Client: What is the starting design, and how does it sit on its target?

Consultant: It is a 90-residue minibinder against an Asp23/Gls24 family envelope stress response protein from Bacillota.

Target sequence: MIIKKTTALGDIAVNESVIAKAIIKSALEAGDRIFPATEKGKIIGTYKKIGTGDLSGHFEFEETGNKYKIVFYTVIIFGSSIKSVTETVLDELQNKMQTMFPEYGGELILKIVGVKSKNVAERNIEVKREYEPAG

Starting design: SNQELMAAIMRELGKLEAIAKEEADRIAGGRPVTIRILIILKDDKPALDVTVEGEELSPEEAEELKRAIQRRGKRPAENTVDLINRMANQ

Here is the predicted structure of the unmutated complex.
């Protein structure tokens, strides 16, 4: 666990569900252009309205040494710039994570599992961001 | 600063440690126990997922210890999540 206190009785830690809030807050920077989704491409709601519980089971968080890995799934609005949307979201998420955990490197994987107009057309696009510790 | 916020987070985790020690002393009375505390968000609200293990504890004692920690640890859990949110918004 990335935030942890080891005690004589055992560990006290913060669960990855707290990290889900960072994902939601970062995705809000892209506004209405991006939707939270399941791995199979089902839209869960809007980032404006969902809570961390709605993302439970639909993102992955791993920690190995001083590096974390975050994988999450999205559907993007047809006609949006994938580059612009993903850069906006990943720039903000990287900034939040580096601000919170400057001694950690990171691997951020934003998976685009669909493109939405009236209906969702299935996609399989992965956008990966990897960086060294900030401090 | 994030250094100050992280120090505050660690102090809140220290409050949870103190609570666990006090309740373990009261309920287990020196018998060995393992207590793991996980701060979670349940329905977007801070909560504690507490695991208590001890070969010399009855199931009733383990449950009492778990519930006592959850009750007393609510405020430190809330404070911890608030501090993390403040760091994320810097």
């Amino acid at each position: 666990m990335i935030i942890k206190k080891t005690t004589a009785l055992g560990d006290i830690a913060v669960n990855e569900s707290v990290i889900a809030k960072a994902i939601i807050k970062s995705a809000l920077e892209a506004g209405d252009r991006i939707f939270p989704a399941t791995e199979k491409g089902k839209i869960i709601g809007t980032y404006k309205k969902i809570g961390t519980g709605d993302l439970s089971g639909h993102f992955e968080f791993e920690e190995t040494g001083n590096k974390y890995k975050i994988v999450f799934y999205t559907v993007i609005i047809f006609g949006s710039s994938i580059k612009s949307v993903t850069e906006t979201v990943l720039d903000e998420l990287q900034n939040k994570m580096q601000t919170m955990f400057p001694e950690y490197g990171g691997e951020l994987i934003l998976k685009i599992v669909g493109v939405k107009s009236k209906n969702v057309a299935e996609r399989n696009i992965e956008v990966k961001r990897e960086y060294e510790p900030a401090g | 600063s994030n250094q100050e916020l992280m120090a505050a987070i660690m102090r809140e985790l220290g409050k949870l440690e103190a609570i666990a020690k006090e309740e373990a002393d009261r309920i287990a009375g020196g018998r060995p126990v393992t207590i793991r505390i996980l701060i979670i968000l349940k329905d977007d609200k801070p909560a504690l997922d507490v695991t208590v293990e001890g070969e010399e504890l009855s199931p009733e004692e383990a449950e009492e210890l778990k519930r006592a920690i959850q009750r007393r640890g609510k405020r430190p859990a809330e404070n911890t999540v608030d501090l993390i949110n403040r760091m994320a918004n810097q």

All structures and changes in binding here are predicted, not measured. The binder's first strand pairs with the target's backbone from L9 to N15. Its first helix covers target K5, T7 and I12, while its second rests on target I3, V14, V18 and M100.

Client: What does the mutation L38Y do in the binder's first strand?

Consultant: It is strongly disfavored by the calculation. The leucine lies against target A13 and N15, and with tyrosine no reliable pose emerges. The ring may be too bulky beside the paired strands.

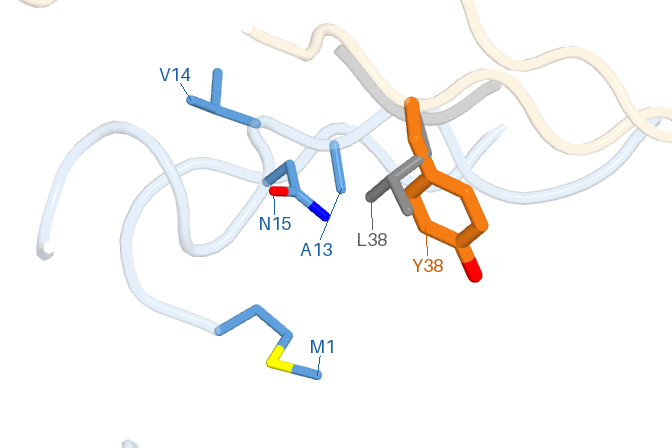
L38Y near target M1, A13, V14 and N15, with the old side chain gray, the new one orange and target residues blue. In every panel, a dashed line is a polar contact in that particular model; only those that persist from model to model count as bonds in the text.

Client: And D44L, in the loop after that strand?

Consultant: The calculation strongly disfavors it. The aspartate touches target G51 and hydrogen-bonds to T52. Leucine's side chain cannot make such bonds, which may be why the complex becomes uncertain.

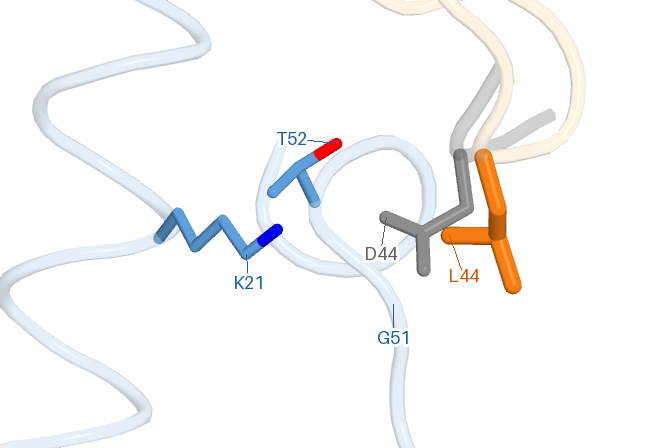
D44L with target K21, G51 and T52.

Client: How does I84L fare in the second helix?

Consultant: This candidate is disfavored. The isoleucine sits on a hydrophobic patch of target I3, V14 and V18, while the leucine version has no dependable placement. Both are equally large, so branching may matter.

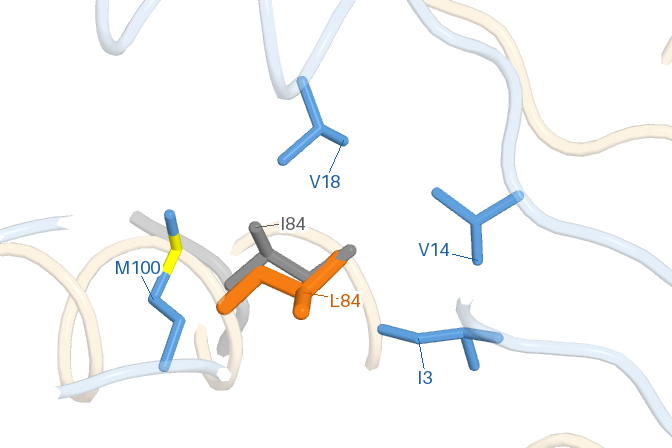
I84L beside target I3, V14, V18 and M100.

Client: What about L38F?

Consultant: It is heavily disfavored, and no clear pose replaces leucine's fit against target A13 and N15. Phenylalanine lacks tyrosine's hydroxyl, so the ring itself is the likely problem.

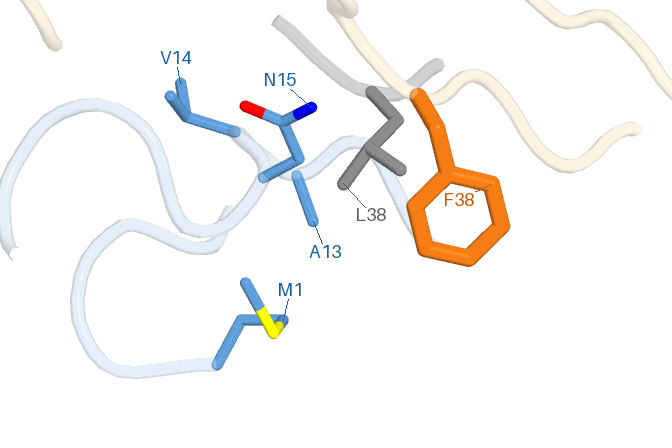
L38F with target M1, A13, V14 and N15.

Client: What happens with E17H in the first helix?

Consultant: The calculation disfavors it. The glutamate forms a salt bridge with target K5 and touches T7. Histidine leaves the docking unresolved, plausibly because it lacks the negative charge.

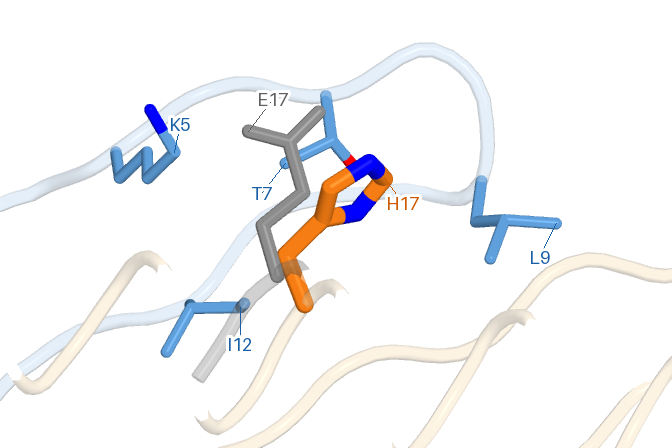
E17H near target K5, T7, L9 and I12.

Client: And M87L, in the second helix?

Consultant: It is strongly disfavored here. The methionine rests on target M100, and the leucine candidate cannot be placed with confidence. The contacts do not explain so large an effect.

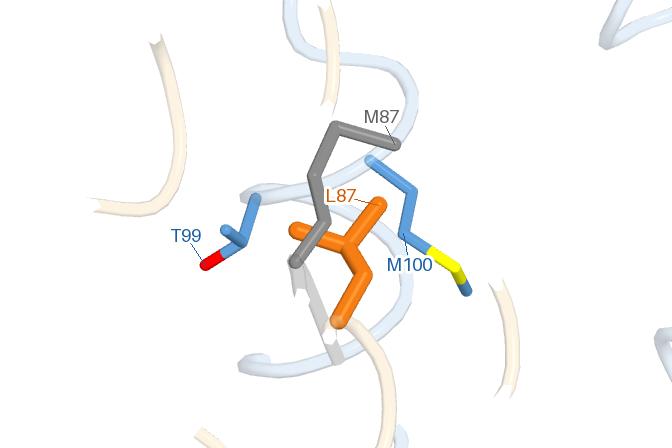
M87L beside target T99 and M100.

Client: How about M6I, early in the first helix?

Consultant: That is also strongly disfavored, with no trustworthy pose. The methionine only grazes target M100, so lost contact explains little. Isoleucine branches close to the backbone and might disturb the binder's own helix.

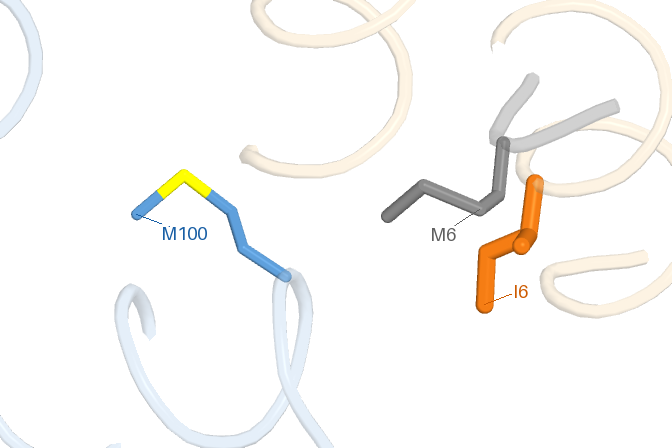
M6I with target M100.

Client: What does L41R do near the end of the first strand?

Consultant: The calculation disfavors it by a wide margin. The leucine contacts target S17, V18 and T52, whereas arginine yields no settled complex. A long, positive side chain may be unwelcome near target K21.

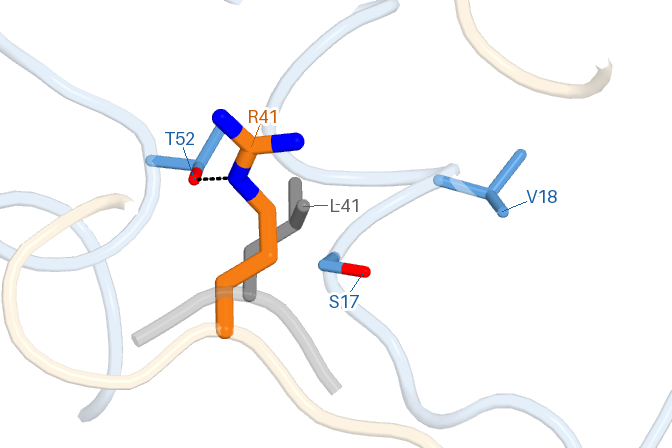
L41R among target S17, V18 and T52.

Client: And T34H, at the other end of that strand?

Consultant: It is strongly favored by the calculation and becomes the current lead. The threonine hardly reaches target L9, but histidine hydrogen-bonds to that residue's backbone, perhaps securing the end of the strand pairing. The second helix also shifts: binder I84 trades target V18 for I19, and binder A88 meets target A22 and I23. The gain may therefore extend beyond the new bond.

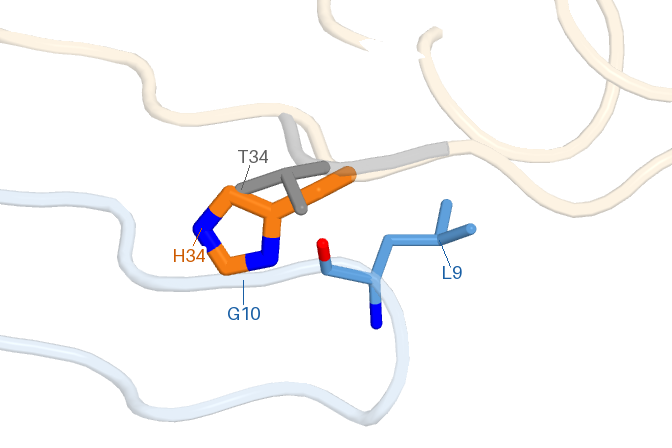
T34H beside target L9 and G10.

Client: How does M87L fare with H34 in place?

Consultant: This time the calculation is indifferent, and the current lead stands. Leucine rests on target M100 just as methionine does. Binder Q90 gains a hydrogen bond to target K96, while binder N2 loses its bond to target T99 and binder I84 leaves target I3. A mutation's effect evidently can depend on the rest of the design.

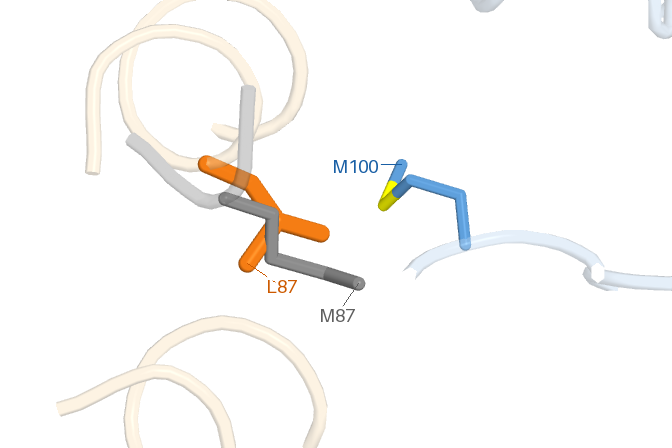
M87L in the H34 design, with target M100.

Client: What about L41D?

Consultant: It is favored, and joins T34H in the current lead. Leucine, by now against target V18 and K21, gives way to an aspartate that forms a salt bridge with that lysine and hydrogen-bonds to target S17. Its backbone also bonds to target N15. Nearby, binder D43 gains hydrogen bonds to target T52, and binder M6 moves from target I3 to F101, though a little other packing is lost. Together with the arginine result, this suggests the site prefers a negative charge.

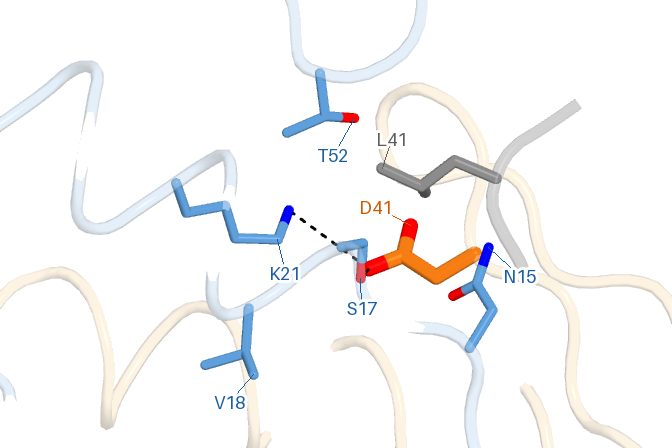
L41D with target N15, S17, V18, K21 and T52.

Client: And A88V, near the binder's C-terminus?

Consultant: The calculation favors it, so the current lead now carries V88 too. The alanine touches target K21. Valine keeps that contact and also reaches target M100, probably filling the space better. Its backbone hydrogen-bonds to target K96 as binder Q90 stops doing so, and binder K42 settles against target G53.

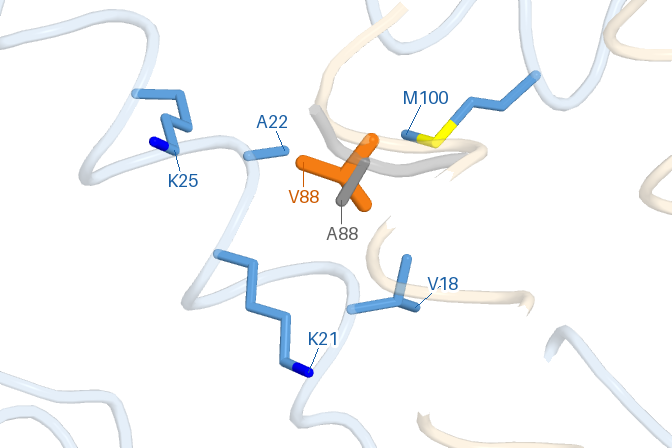
A88V among target V18, K21, A22, K25 and M100.

Client: What does L16I do in the first helix?

Consultant: It is neither favored nor disfavored, and is not kept. Both side chains lie against target I12, so this hydrophobic contact seems to accept either shape.

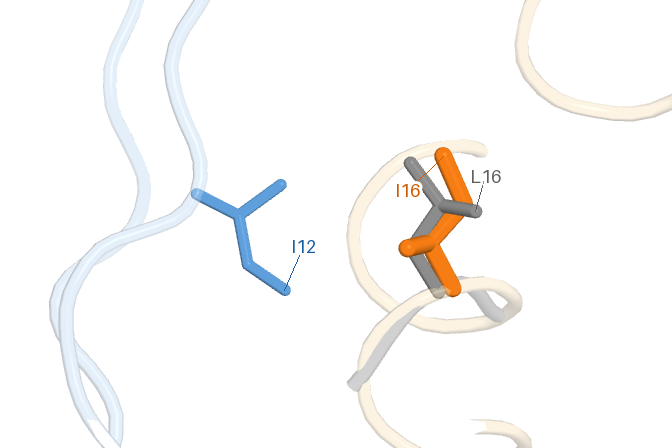
L16I beside target I12.

Client: And its neighbor, with E17L?

Consultant: That is strongly disfavored. The salt bridge to target K5 and the contact with T7 disappear, and leucine touches target L9 instead. As with histidine, removing the negative charge appears costly.

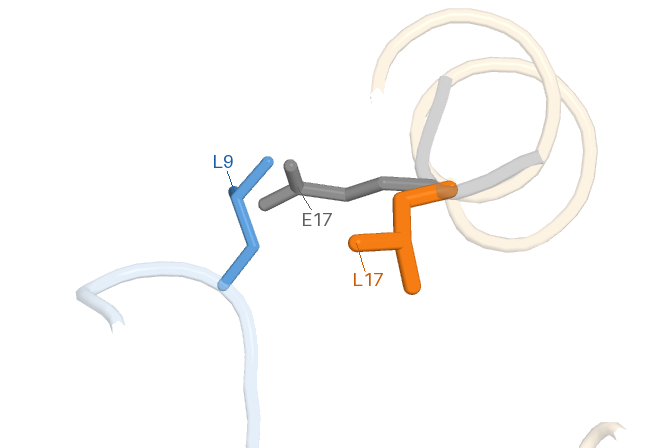
E17L near target L9, with the old binder laid onto the new pose.

Client: How does M10Y fare in the same helix?

Consultant: It comes out about level, leaving the current lead unchanged. Methionine contacts target K5, while tyrosine spreads over target I3, K4 and K5 and hydrogen-bonds to the backbone of K4. More contact does not necessarily mean stronger predicted binding.

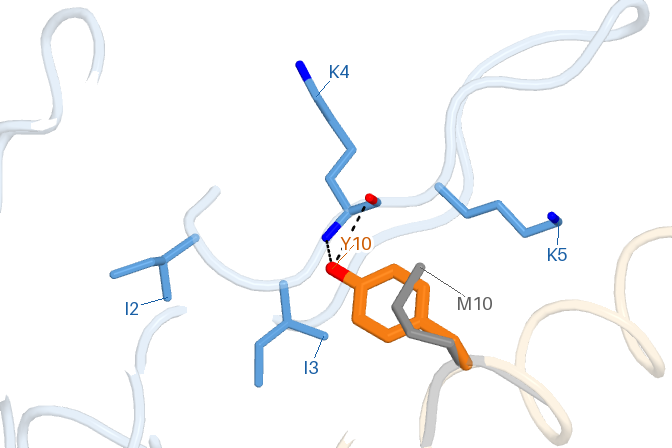
M10Y along target I2, I3, K4 and K5.

Client: What about H34R?

Consultant: The calculation has no real preference, so histidine stays. Arginine gives up the hydrogen bond to target L9 and only brushes that residue. At this stage the bond seems dispensable, which cautions against crediting it alone for the earlier gain.

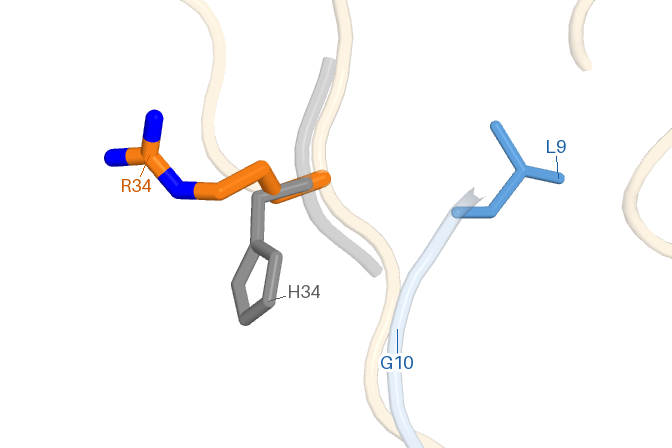
H34R beside target L9 and G10.

Client: And K21V, in the binder's first helix?

Consultant: It makes essentially no difference to the calculation and is not adopted. Lysine and valine alike just skim target L9, suggesting a peripheral position.

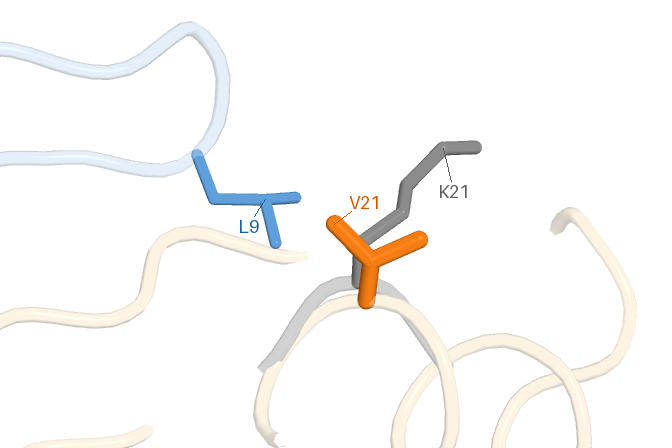
Binder K21V near target L9.

Client: What does D44M do in the loop?

Consultant: It is neutral in the calculation, and the aspartate remains. D44 now forms a salt bridge with target K21, whereas methionine makes no lasting contact. Binder I84 gains contact with that lysine, and binder D43 loses its backbone's bond to target T52. Unlike in the design where leucine was tried, D41 and D43 already engage this region, which may make D44 expendable.

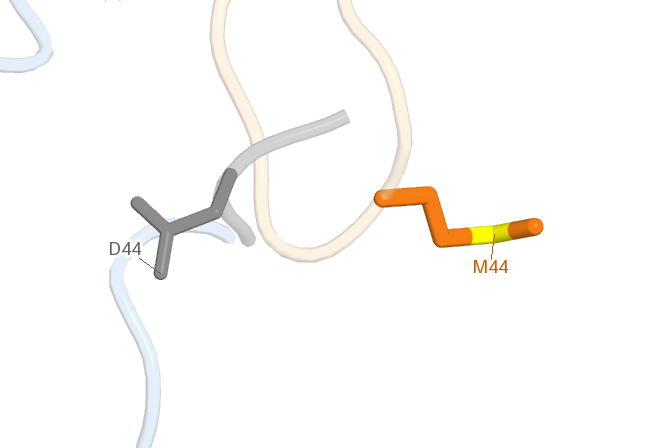
D44M, with the old binder laid onto the new pose and no target residue close enough to draw.

Client: Which design is best overall?

Consultant: The one combining T34H, L41D and A88V. The calculation strongly favors it over the start, and its interface is predicted with confidence.

Final design: SNQELMAAIMRELGKLEAIAKEEADRIAGGRPVHIRILIIDKDDKPALDVTVEGEELSPEEAEELKRAIQRRGKRPAENTVDLINRMVNQ

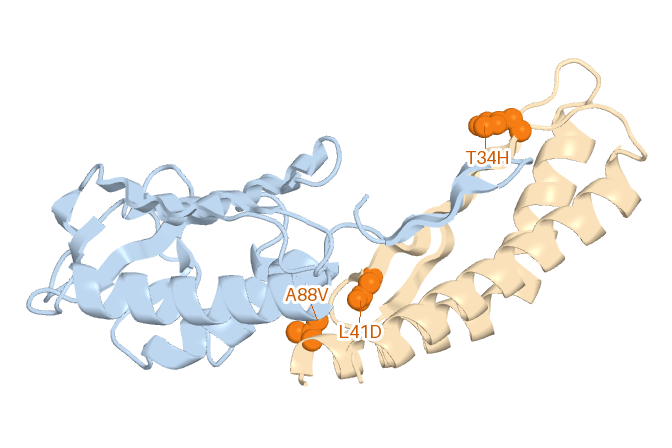
The final complex, with the target pale blue, the binder pale orange and side chains that differ from the start as orange spheres.

Client: So what does this target want from a binder?

Consultant: The predictions favor a strand that pairs with target L9 to N15 through the backbones of binder I35, I37 and I39. At its ends, they favor histidine at binder position 34, with arginine comparable later, and aspartate at 41, facing target S17 and K21. Binder E17 supplies a negative charge for target K5, and binder D43 holds the loop around target T52.

They also favor hydrophobic side chains on the helices: binder L13 and either leucine or isoleucine at 16 over target I12, binder I84 on target I3, V14 and V18, and binder M87 and V88 against target M100. Binder positions 10, 21 and 44 tolerate the replacements tried late.

The predictions argue against losing the charge at binder position 17. They also disfavor aromatic rings at 38, arginine at 41, isoleucine at 6 and leucine at 44 or 84, though those were tried only on the starting design, and M87L shows that such penalties can fade once the interface changes.